# Fitting a nanobody to a mixed polar and hydrophobic surface

The site on this target, a DUF4258 domain-containing protein from Gammaproteobacteria, posed a problem of mixed chemistry. A helix presented small hydrophobic side chains among charged and polar ones, and two neighboring loops offered an aromatic ring, acidic groups and exposed backbone. A binder had to cover the nonpolar parts without depriving the polar groups of partners.

Target sequence: MDENNQPIVTFPLQDKVAKQIIRDLASNQTHKVRFGQHAKQRMTERNVTIRQVFDVLKSANSYFTERPHLTPGGSWKCNLLGIAAGERIEVVIDLKECETEPNAYIVTVMVK

Starting nanobody (VHH) sequence: EVQLVESGGGLVQAGGSLRLSCVASGITVGSSLMAWYRQPPGNERDWVATIVRKNTVYADSVKGRFTVSRDNAKNTLYLQMNSLEPEDTATYYCWDFRHKIWGQGTLVTVSS

Predicted starting complex, target first:
């Protein structure tokens, strides 16, 4: 319920839409893709480059292993799995402000 | 006050075309993520299309037949529906992700 006692109506972010947002950010608005400290540490430990992460984000062949879901803070969290430079890389993404100025926070990466 | 008003629905023969309008007030159409949904009689609302910056993502069932466009001067989002089928019969809604609101809907009935 919001402050006016009306139910909050939220529709799921469609997988295709989330994927298009991610691809647009990674291809055309790279400054809006930010890496968390944990993600940077995992990338160093697993020898995953920023280029490889962006390749996963941009690729039409990447797919969700965790479909976009709404967080309490109003962002959409998802996991995208793809292949970059011969590695299977899963990227955990928090899509923020999808309604206005979409941006992505890379939470962590995993090599599969 | 943020409002979305859908119009342009009506009765049409299979194979026909309709153009739906979603006029926004209190918001600027190009400033937020917006979508078209539809609710067939007795069923849940189904996603139709979402415009993401310069690109539109469509549900498979409408791809190639439906086109989303907008007219910023009129603050209006359009849905051009071609090659209509009886399965397209529904109340059509536009959705604004930022304010999480619907319009009142516009009924499209496609007869065989």
């Amino acid at each position: 319920m919001d402050e006016n006692n009306q139910p909050i109506v939220t529709f799921p972010l469609q997988d295709k839409v989330a994927k298009q947002i991610i691809r647009d950010l990674a291809s055309n608005q790279t400054h809006k893709v930010r890496f968390g400290q944990h993600a940077k540490q995992r990338m160093t430990e697993r020898n995953v480059t920023i280029r490889q992460v962006f390749d996963v984000l941009k690729s039409a062949n990447s797919y969700f292993t965790e479909r976009p879901h709404l967080t309490p803070g109003g962002s959409w969290k998802c996991n995208l799995l793809g292949i970059a430079a011969g590695e299977r890389i899963e990227v955990v993404i928090d899509l923020k402000e999808c309604e206005t100025e979409p941006n992505a926070y890379i939470v962590t990466v995993m090599v599969k | 006050e943020v409002q979305l008003v859908e119009s342009g629905g009506g009765l049409v023969q299979a194979g026909g075309s309709l153009r739906l309008s979603c006029v926004a007030s209190g918001i600027t159409v190009g400033s937020s993520l917006m979508a078209w949904y539809r609710q067939p009689p007795g069923n849940e609302r189904d996603w139709v299309a979402t415009i993401v910056r310069k690109n539109t993502v469509y549900a498979d069932s409408v791809k190639g037949r439906f086109t989303v466009s907008r007219d910023n001067a009129k603050n209006t989002l359009y849905l051009q529906m071609n090659s209509l089928e009886p399965e397209d019969t529904a109340t059509y809604y536009c959705w604004d992700f930022r304010h999480k609101i619907w319009g009142q809907g516009t009924l499209v009935t496609v007869s065989s």

All structures here were modeled, and every effect on binding is a prediction, not a measurement. Each trial applied one or more binder mutations to the reference, meaning the best design up to that point. Residues are numbered sequentially along each chain, not by an antibody scheme.

## Trial 1: p.Ser32Asn

The CDR1 mutation p.Ser32Asn gave a predicted gain and was carried forward. Serine had only grazed target Glu99, and asparagine grazed both that residue and target Thr100.

Larger changes appeared nearby. Binder Leu33 came to rest against target Glu99, while binder Phe97 lost its contact there. Binder Arg53 gave up a salt bridge with target Asp24 and lay against target Pro102, near the like charge of target Lys32. The benefit may therefore have come from a resettling of the binder's loops more than from the new amide itself.

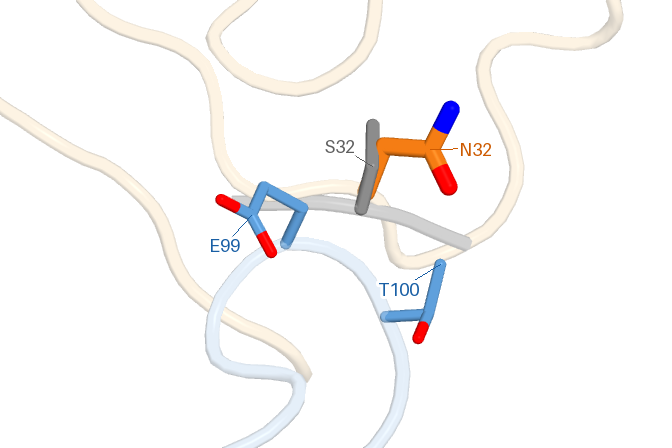
The p.Ser32Asn site beside target Glu99 and Thr100, with the old side chain in gray, the new one in orange and target residues in blue. The close-ups each come from a single predicted structure, whose polar contacts are dashed; only those that persist from model to model count as bonds in the text.

## Trial 2: p.Arg53Ser

With p.Arg53Ser in CDR2, computed binding went down, so the reference was retained. In the reference, arginine formed a salt bridge with target Glu101 and lay against target Pro102, whereas serine made no lasting contact. Arginine's reach and positive charge apparently suited this acidic loop well enough to outweigh its proximity to target Lys32.

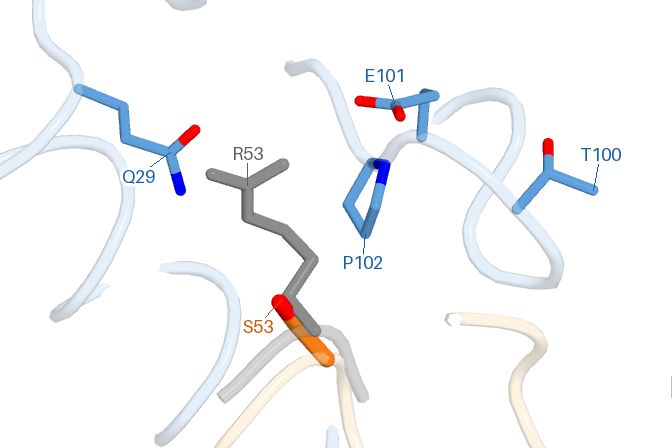
The p.Arg53Ser site with target Gln29, Thr100, Glu101 and Pro102.

## Trial 3: p.Leu33Met

The CDR1 mutation p.Leu33Met was expected to help, and it joined the reference. Leucine had touched target Cys98 and Glu99 and formed a backbone-to-backbone hydrogen bond with the latter. Methionine preserved all of this and also reached target Leu13. Its longer, unbranched side chain probably extended the hydrophobic packing, more than offsetting a lost contact between binder Trp47 and target Lys16.

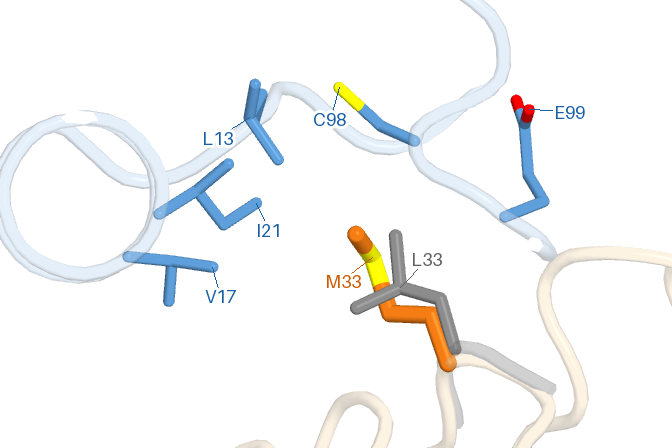
The p.Leu33Met site among target Leu13, Val17, Ile21, Cys98 and Glu99.

## Trial 4: p.Asn55Tyr

After p.Asn55Tyr in CDR2, the design was more likely to bind, by the model, and became the reference. Asparagine had hydrogen-bonded to Gln20 and Asp24 on the target helix. Tyrosine lay against both residues without those bonds. Exposed hydrogen bonds compete with water and often contribute little, so a broad ring may have been the better cover for this surface.

Two indirect changes may also have contributed. Binder Trp47 regained its contact with target Lys16, and binder Arg53 formed a hydrogen bond to the backbone of target Thr100.

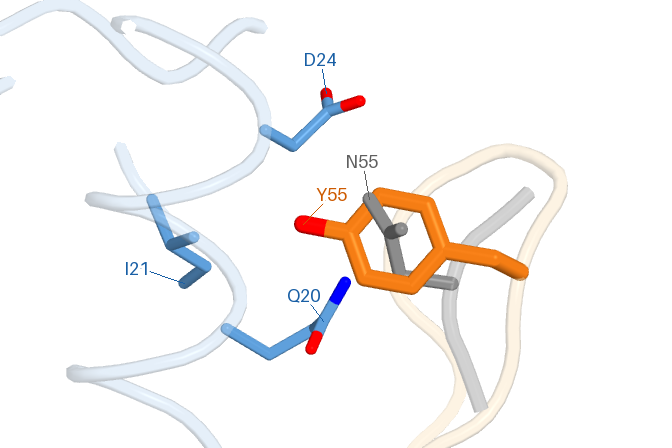
The p.Asn55Tyr site with target Gln20, Ile21 and Asp24.

## Trial 5: p.Tyr58Trp

The CDR2 mutation p.Tyr58Trp left computed binding about the same and was not adopted. Both residues hydrogen-bonded to target Lys16 through their own backbone. That interaction did not involve the ring, which plausibly explains why exchanging one aromatic side chain for another mattered so little.

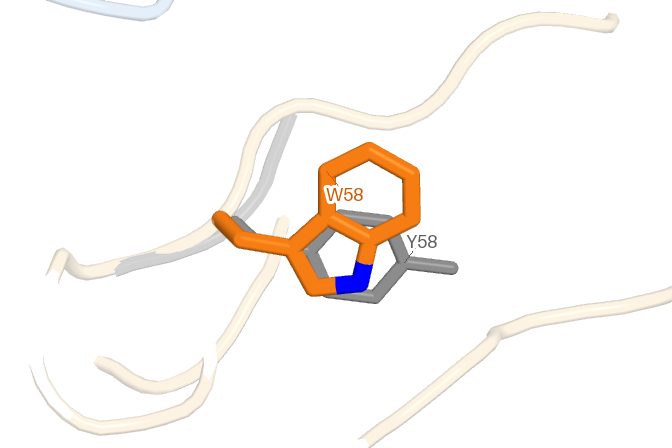
The p.Tyr58Trp site, with no target residue near enough to be drawn.

## Trial 6: p.Lys54Glu, p.Trp95Val and p.Phe97Tyr

Combining p.Lys54Glu in CDR2 with p.Trp95Val and p.Phe97Tyr in CDR3 produced a predicted gain, and all three were carried forward. Binder position 54 had no steady target contact as either lysine or glutamate. At position 95, valine touched target Phe11, as the much larger tryptophan had. At position 97, phenylalanine had contacted only target Glu99, but tyrosine also met target Phe11 and Pro12 and hydrogen-bonded to the proline's backbone.

The surroundings of target Phe11 changed too. Binder Tyr37 and Arg45 lost contact with it, binder Lys100 gained contact, and binder Trp102 formed a hydrogen bond to the backbone of neighboring target Thr10. The smaller valine may have made room for this arrangement, but the trial could not assign credit to any one mutation.

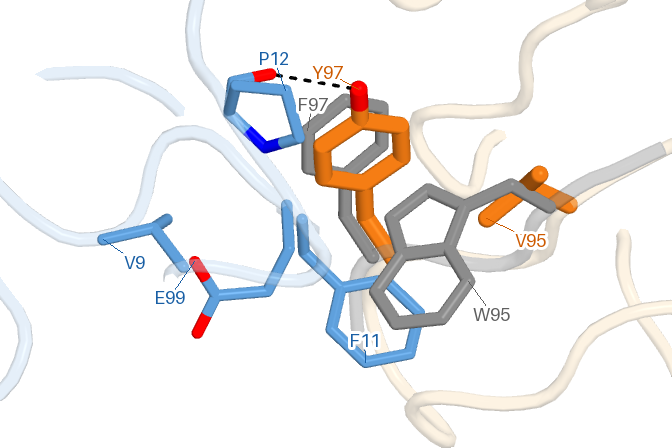
The p.Phe97Tyr and p.Trp95Val sites with target Val9, Phe11, Pro12 and Glu99.

## Trial 7: p.Met33Ala, p.Tyr55Asn and p.Tyr97Phe

Together, p.Met33Ala, p.Tyr55Asn and p.Tyr97Phe caused a large predicted loss and were discarded. Alanine kept the backbone bond with target Glu99 and touched target Phe11, but lost target Leu13 and Cys98. Asparagine restored the hydrogen bonds to target Gln20 and Asp24, which had accompanied the poorer design in Trial 4. Phenylalanine contacted target Val9, Phe11 and Pro12, but left target Glu99 and lacked a hydroxyl for bonding to the target backbone. The loss probably reflected several weakened contacts, whose shares could not be separated.

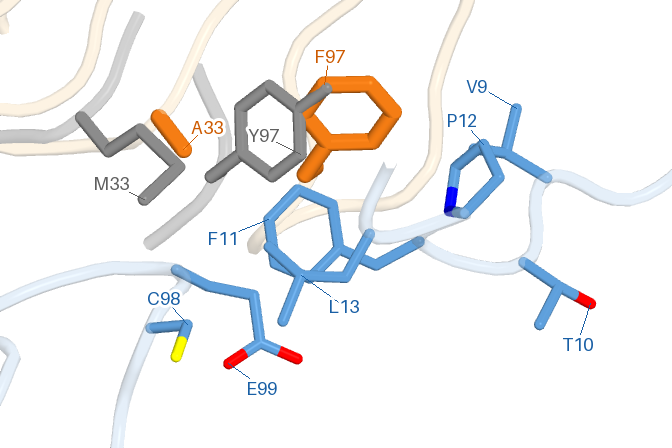
The p.Tyr97Phe and p.Met33Ala sites with nearby target residues, including Phe11, Pro12, Leu13, Cys98 and Glu99.

## Trial 8: p.Asn32His

The CDR1 mutation p.Asn32His was expected to hurt, and asparagine stayed. Asparagine had lightly brushed target Glu99, while histidine brushed target Glu99 and Thr100. These marginal contacts did not explain the difference.

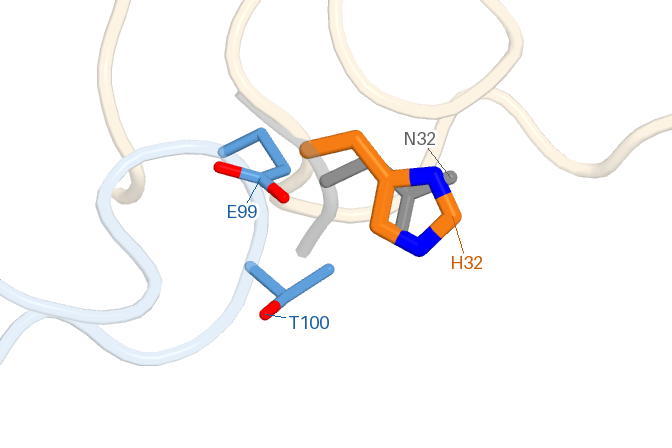
The p.Asn32His site beside target Glu99 and Thr100.

## Trial 9: p.Val57Ser

Computed binding fell sharply with p.Val57Ser in CDR2, and the reference stood. Valine had nestled against Lys16, Val17 and Gln20 of the target helix, whereas serine reached only Val17. Binder Thr56 gained a backbone hydrogen bond to target Gln20, but binder Arg53 lost its bond to target Thr100. The stems of lysine and glutamine are hydrocarbon, so this patch probably favored a nonpolar partner despite its polar appearance.

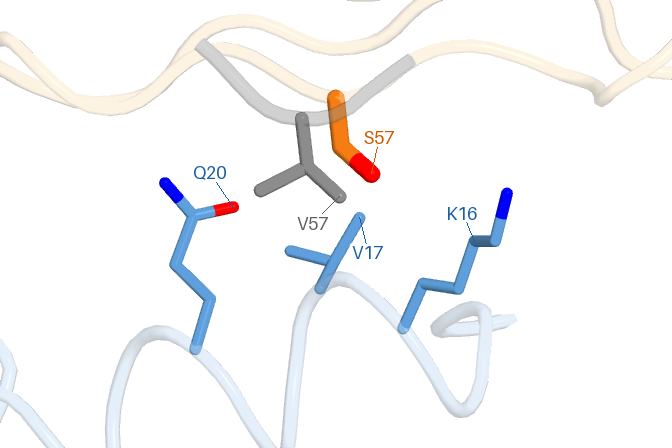
The p.Val57Ser site with target Lys16, Val17 and Gln20.

## Trial 10: p.Asn32Thr, p.Arg53Ser and p.Tyr55Trp

A design carrying p.Asn32Thr, p.Arg53Ser and p.Tyr55Trp was much less likely to bind, by the model, and was set aside. Threonine gained a hydrogen bond to the backbone of target Glu99, and tryptophan covered target Gln20 and Asp24 as tyrosine had. Serine, however, lost all of arginine's contacts with target Thr100, Glu101 and Pro102. Binder Val52 also left target Ile21, and binder Trp102 lost its bond to target Thr10. Trial 2 made the arginine's removal a likely contributor, but the individual effects of the other two mutations remained unknown.

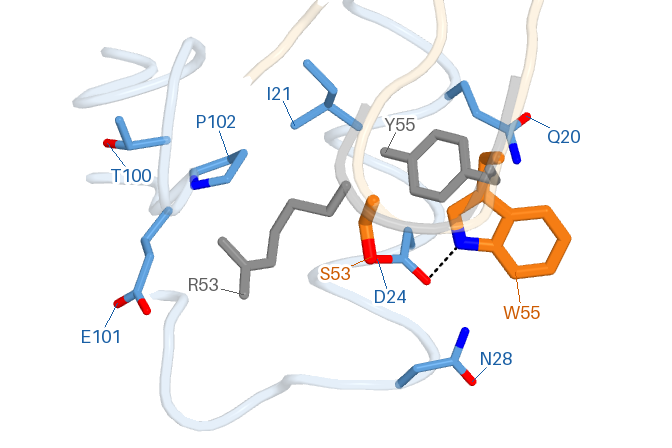
The p.Tyr55Trp and p.Arg53Ser sites with nearby target residues, including Gln20, Asp24, Thr100, Glu101 and Pro102.

## Trial 11: p.Arg53Phe

The CDR2 mutation p.Arg53Phe brought a large predicted loss and was rejected. The modeled complex was too uncertain for the new contacts to be described. Phenylalanine could supply neither arginine's salt bridge with target Glu101 nor its hydrogen bond to the backbone of target Thr100. Taken with the serine result, this suggested that the position needed charge and hydrogen bonding, for which bulk was no substitute.

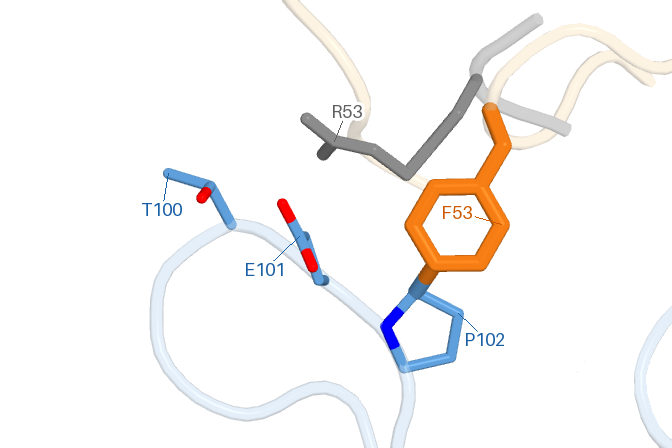
The p.Arg53Phe site with target Thr100, Glu101 and Pro102.

## Trial 12: p.Arg98Lys

For p.Arg98Lys in CDR3, the prediction was essentially unchanged, and the reference kept arginine. Both side chains lay against target Glu99 and Thr100 without forming a salt bridge. Either long, positively charged residue seemed adequate here.

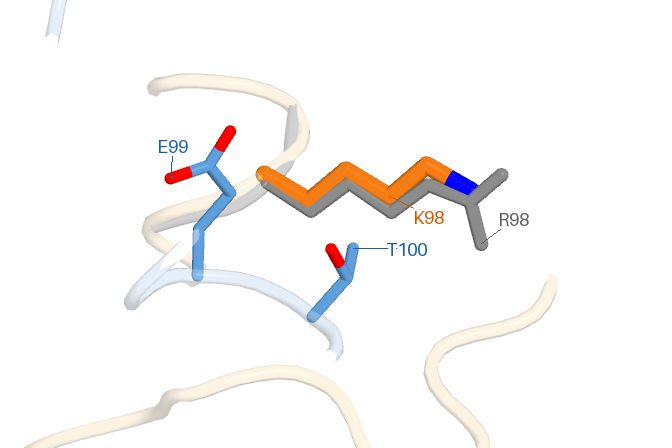
The p.Arg98Lys site beside target Glu99 and Thr100.

## Trial 13: p.Val57Ile, p.Tyr58Asn and p.Tyr97Arg

The combination of p.Val57Ile, p.Tyr58Asn and p.Tyr97Arg was expected to hurt greatly, and none was kept. No reliable binding geometry emerged. The mutations enlarged the residue facing target Val17, removed the ring from the residue whose backbone bonded to target Lys16, and placed a charge where tyrosine had met target Phe11 and Pro12. Any of these could have contributed, so the trial did not establish whether isoleucine alone would be tolerated.

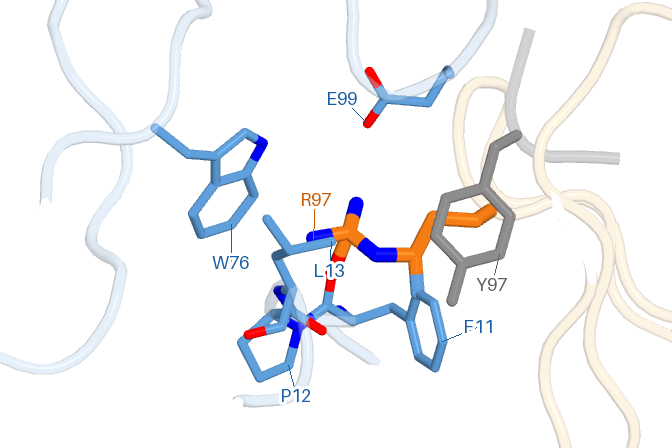
The p.Tyr97Arg site with target Phe11, Pro12, Leu13, Trp76 and Glu99.

## Trial 14: p.Met34Leu

With p.Met34Leu in CDR1, computed binding went down steeply, and methionine was retained. Neither residue made steady contact with the target, so the interface contacts offered no explanation. This position usually points into a nanobody's core, and a branched side chain there may have disturbed the support for CDR1, including neighboring binder Met33.

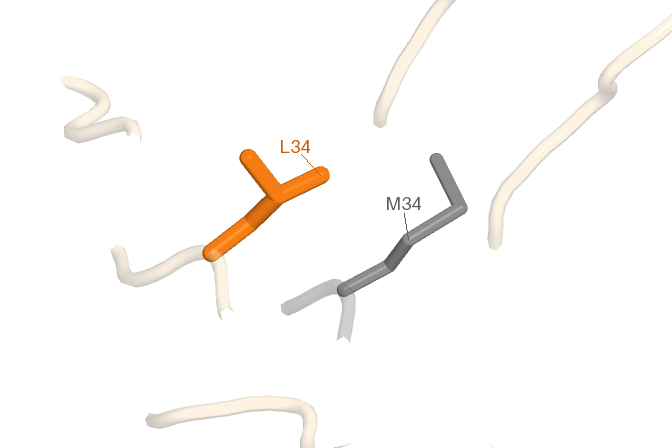
The p.Met34Leu site, with no target residue close enough to be shown.

## Trial 15: p.Tyr97Asn

The CDR3 mutation p.Tyr97Asn made the design far less likely to bind, by the model, and was dropped. Tyrosine had lain against target Phe11, Pro12 and Glu99 and bonded to the proline's backbone. Asparagine merely grazed target Phe11 and Glu99. Contacts also shifted elsewhere, with binder Arg53 losing its bond to target Thr100 and binder Arg98 leaving target Glu99. This single mutation supported the importance of tyrosine, although it did not separate the ring's contribution from the hydroxyl's.

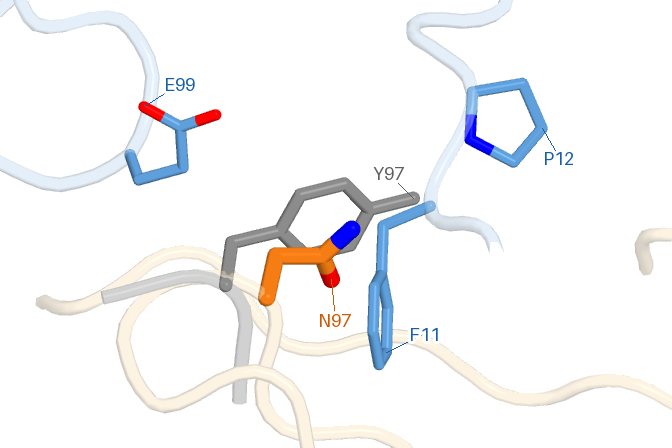
The p.Tyr97Asn site with target Phe11, Pro12 and Glu99.

## Trial 16: p.Val57Glu

A large predicted loss followed p.Val57Glu in CDR2, so valine remained. Glutamate preserved the contacts with target Lys16, Val17 and Gln20 and even added a salt bridge with the lysine. However, binder Arg53 lost its contacts with target Thr100 and Pro102, and binder Trp102 lost its bond to target Thr10. Holding a carboxylate against target Val17 may have cost more in lost hydration than the salt bridge repaid. As with serine, a polar group appeared ill suited to this patch.

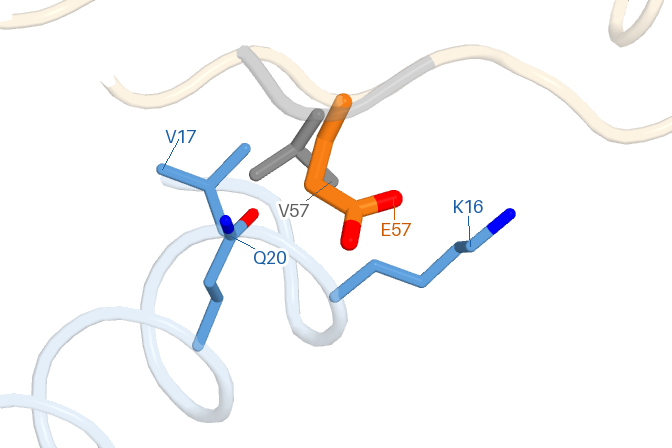
The p.Val57Glu site with target Lys16, Val17 and Gln20.

## Trial 17: p.Lys100Phe

The CDR3 mutation p.Lys100Phe lowered computed binding and was not adopted. Lysine and phenylalanine both touched target Phe11, so the ring added no new partner. Binder Arg53 gained packing against target Glu101, but binder Trp102 lost its hydrogen bond to the backbone of target Thr10. The rigid ring may have fitted this region less easily than the flexible lysine.

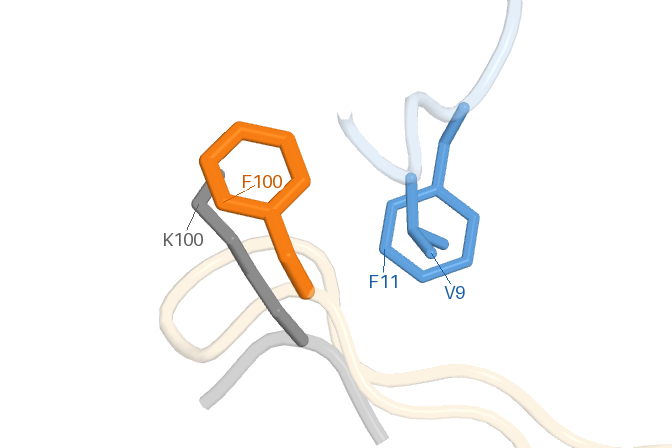
The p.Lys100Phe site with target Val9 and Phe11.

## The resulting design

The best design overall came from Trial 6 and carried p.Ser32Asn, p.Leu33Met, p.Lys54Glu, p.Asn55Tyr, p.Trp95Val and p.Phe97Tyr. It showed a large predicted gain over the starting nanobody, and its interface was modeled with confidence.

Final sequence: EVQLVESGGGLVQAGGSLRLSCVASGITVGSNMMAWYRQPPGNERDWVATIVREYTVYADSVKGRFTVSRDNAKNTLYLQMNSLEPEDTATYYCVDYRHKIWGQGTLVTVSS

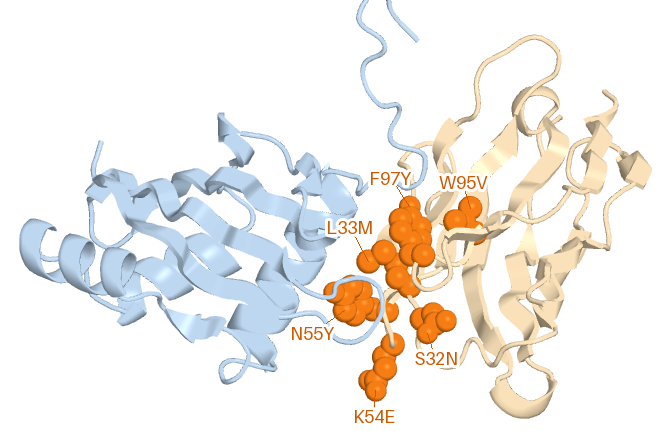
The whole final complex, with the target in pale blue, the binder in pale orange and side chains that differ from the start as orange spheres.

## What the predictions favored for this target

Along the target helix, the predictions favored nonpolar cover: a compact valine at binder position 57 against target Lys16, Val17 and Gln20, and tyrosine at position 55 over target Gln20 and Asp24. Binder Trp47, Thr50 and Val52 completed this surface and binder Asp60 paired with target Lys16, although these four were never varied.

At the target's acidic loop, the predictions favored arginine at binder position 53, with the length and charge to reach target Glu101. Methionine was preferred at position 33, where it bridged target Leu13 and Cys98, and asparagine did better than serine or histidine at position 32. Around target Phe11, the preferred arrangement placed binder Tyr97 against that ring with a hydrogen bond to the backbone of target Pro12, alongside binder Val95, Lys100 and Trp102.

Conservative exchanges at binder positions 58 and 98 made little predicted difference. The changes to avoid were polar or charged residues at position 57, removal of the arginine at 53, a small polar residue at 97, phenylalanine at 100, and leucine at 34, even though that position made no steady contact with the target. An added hydrogen bond or salt bridge did not by itself secure a predicted gain.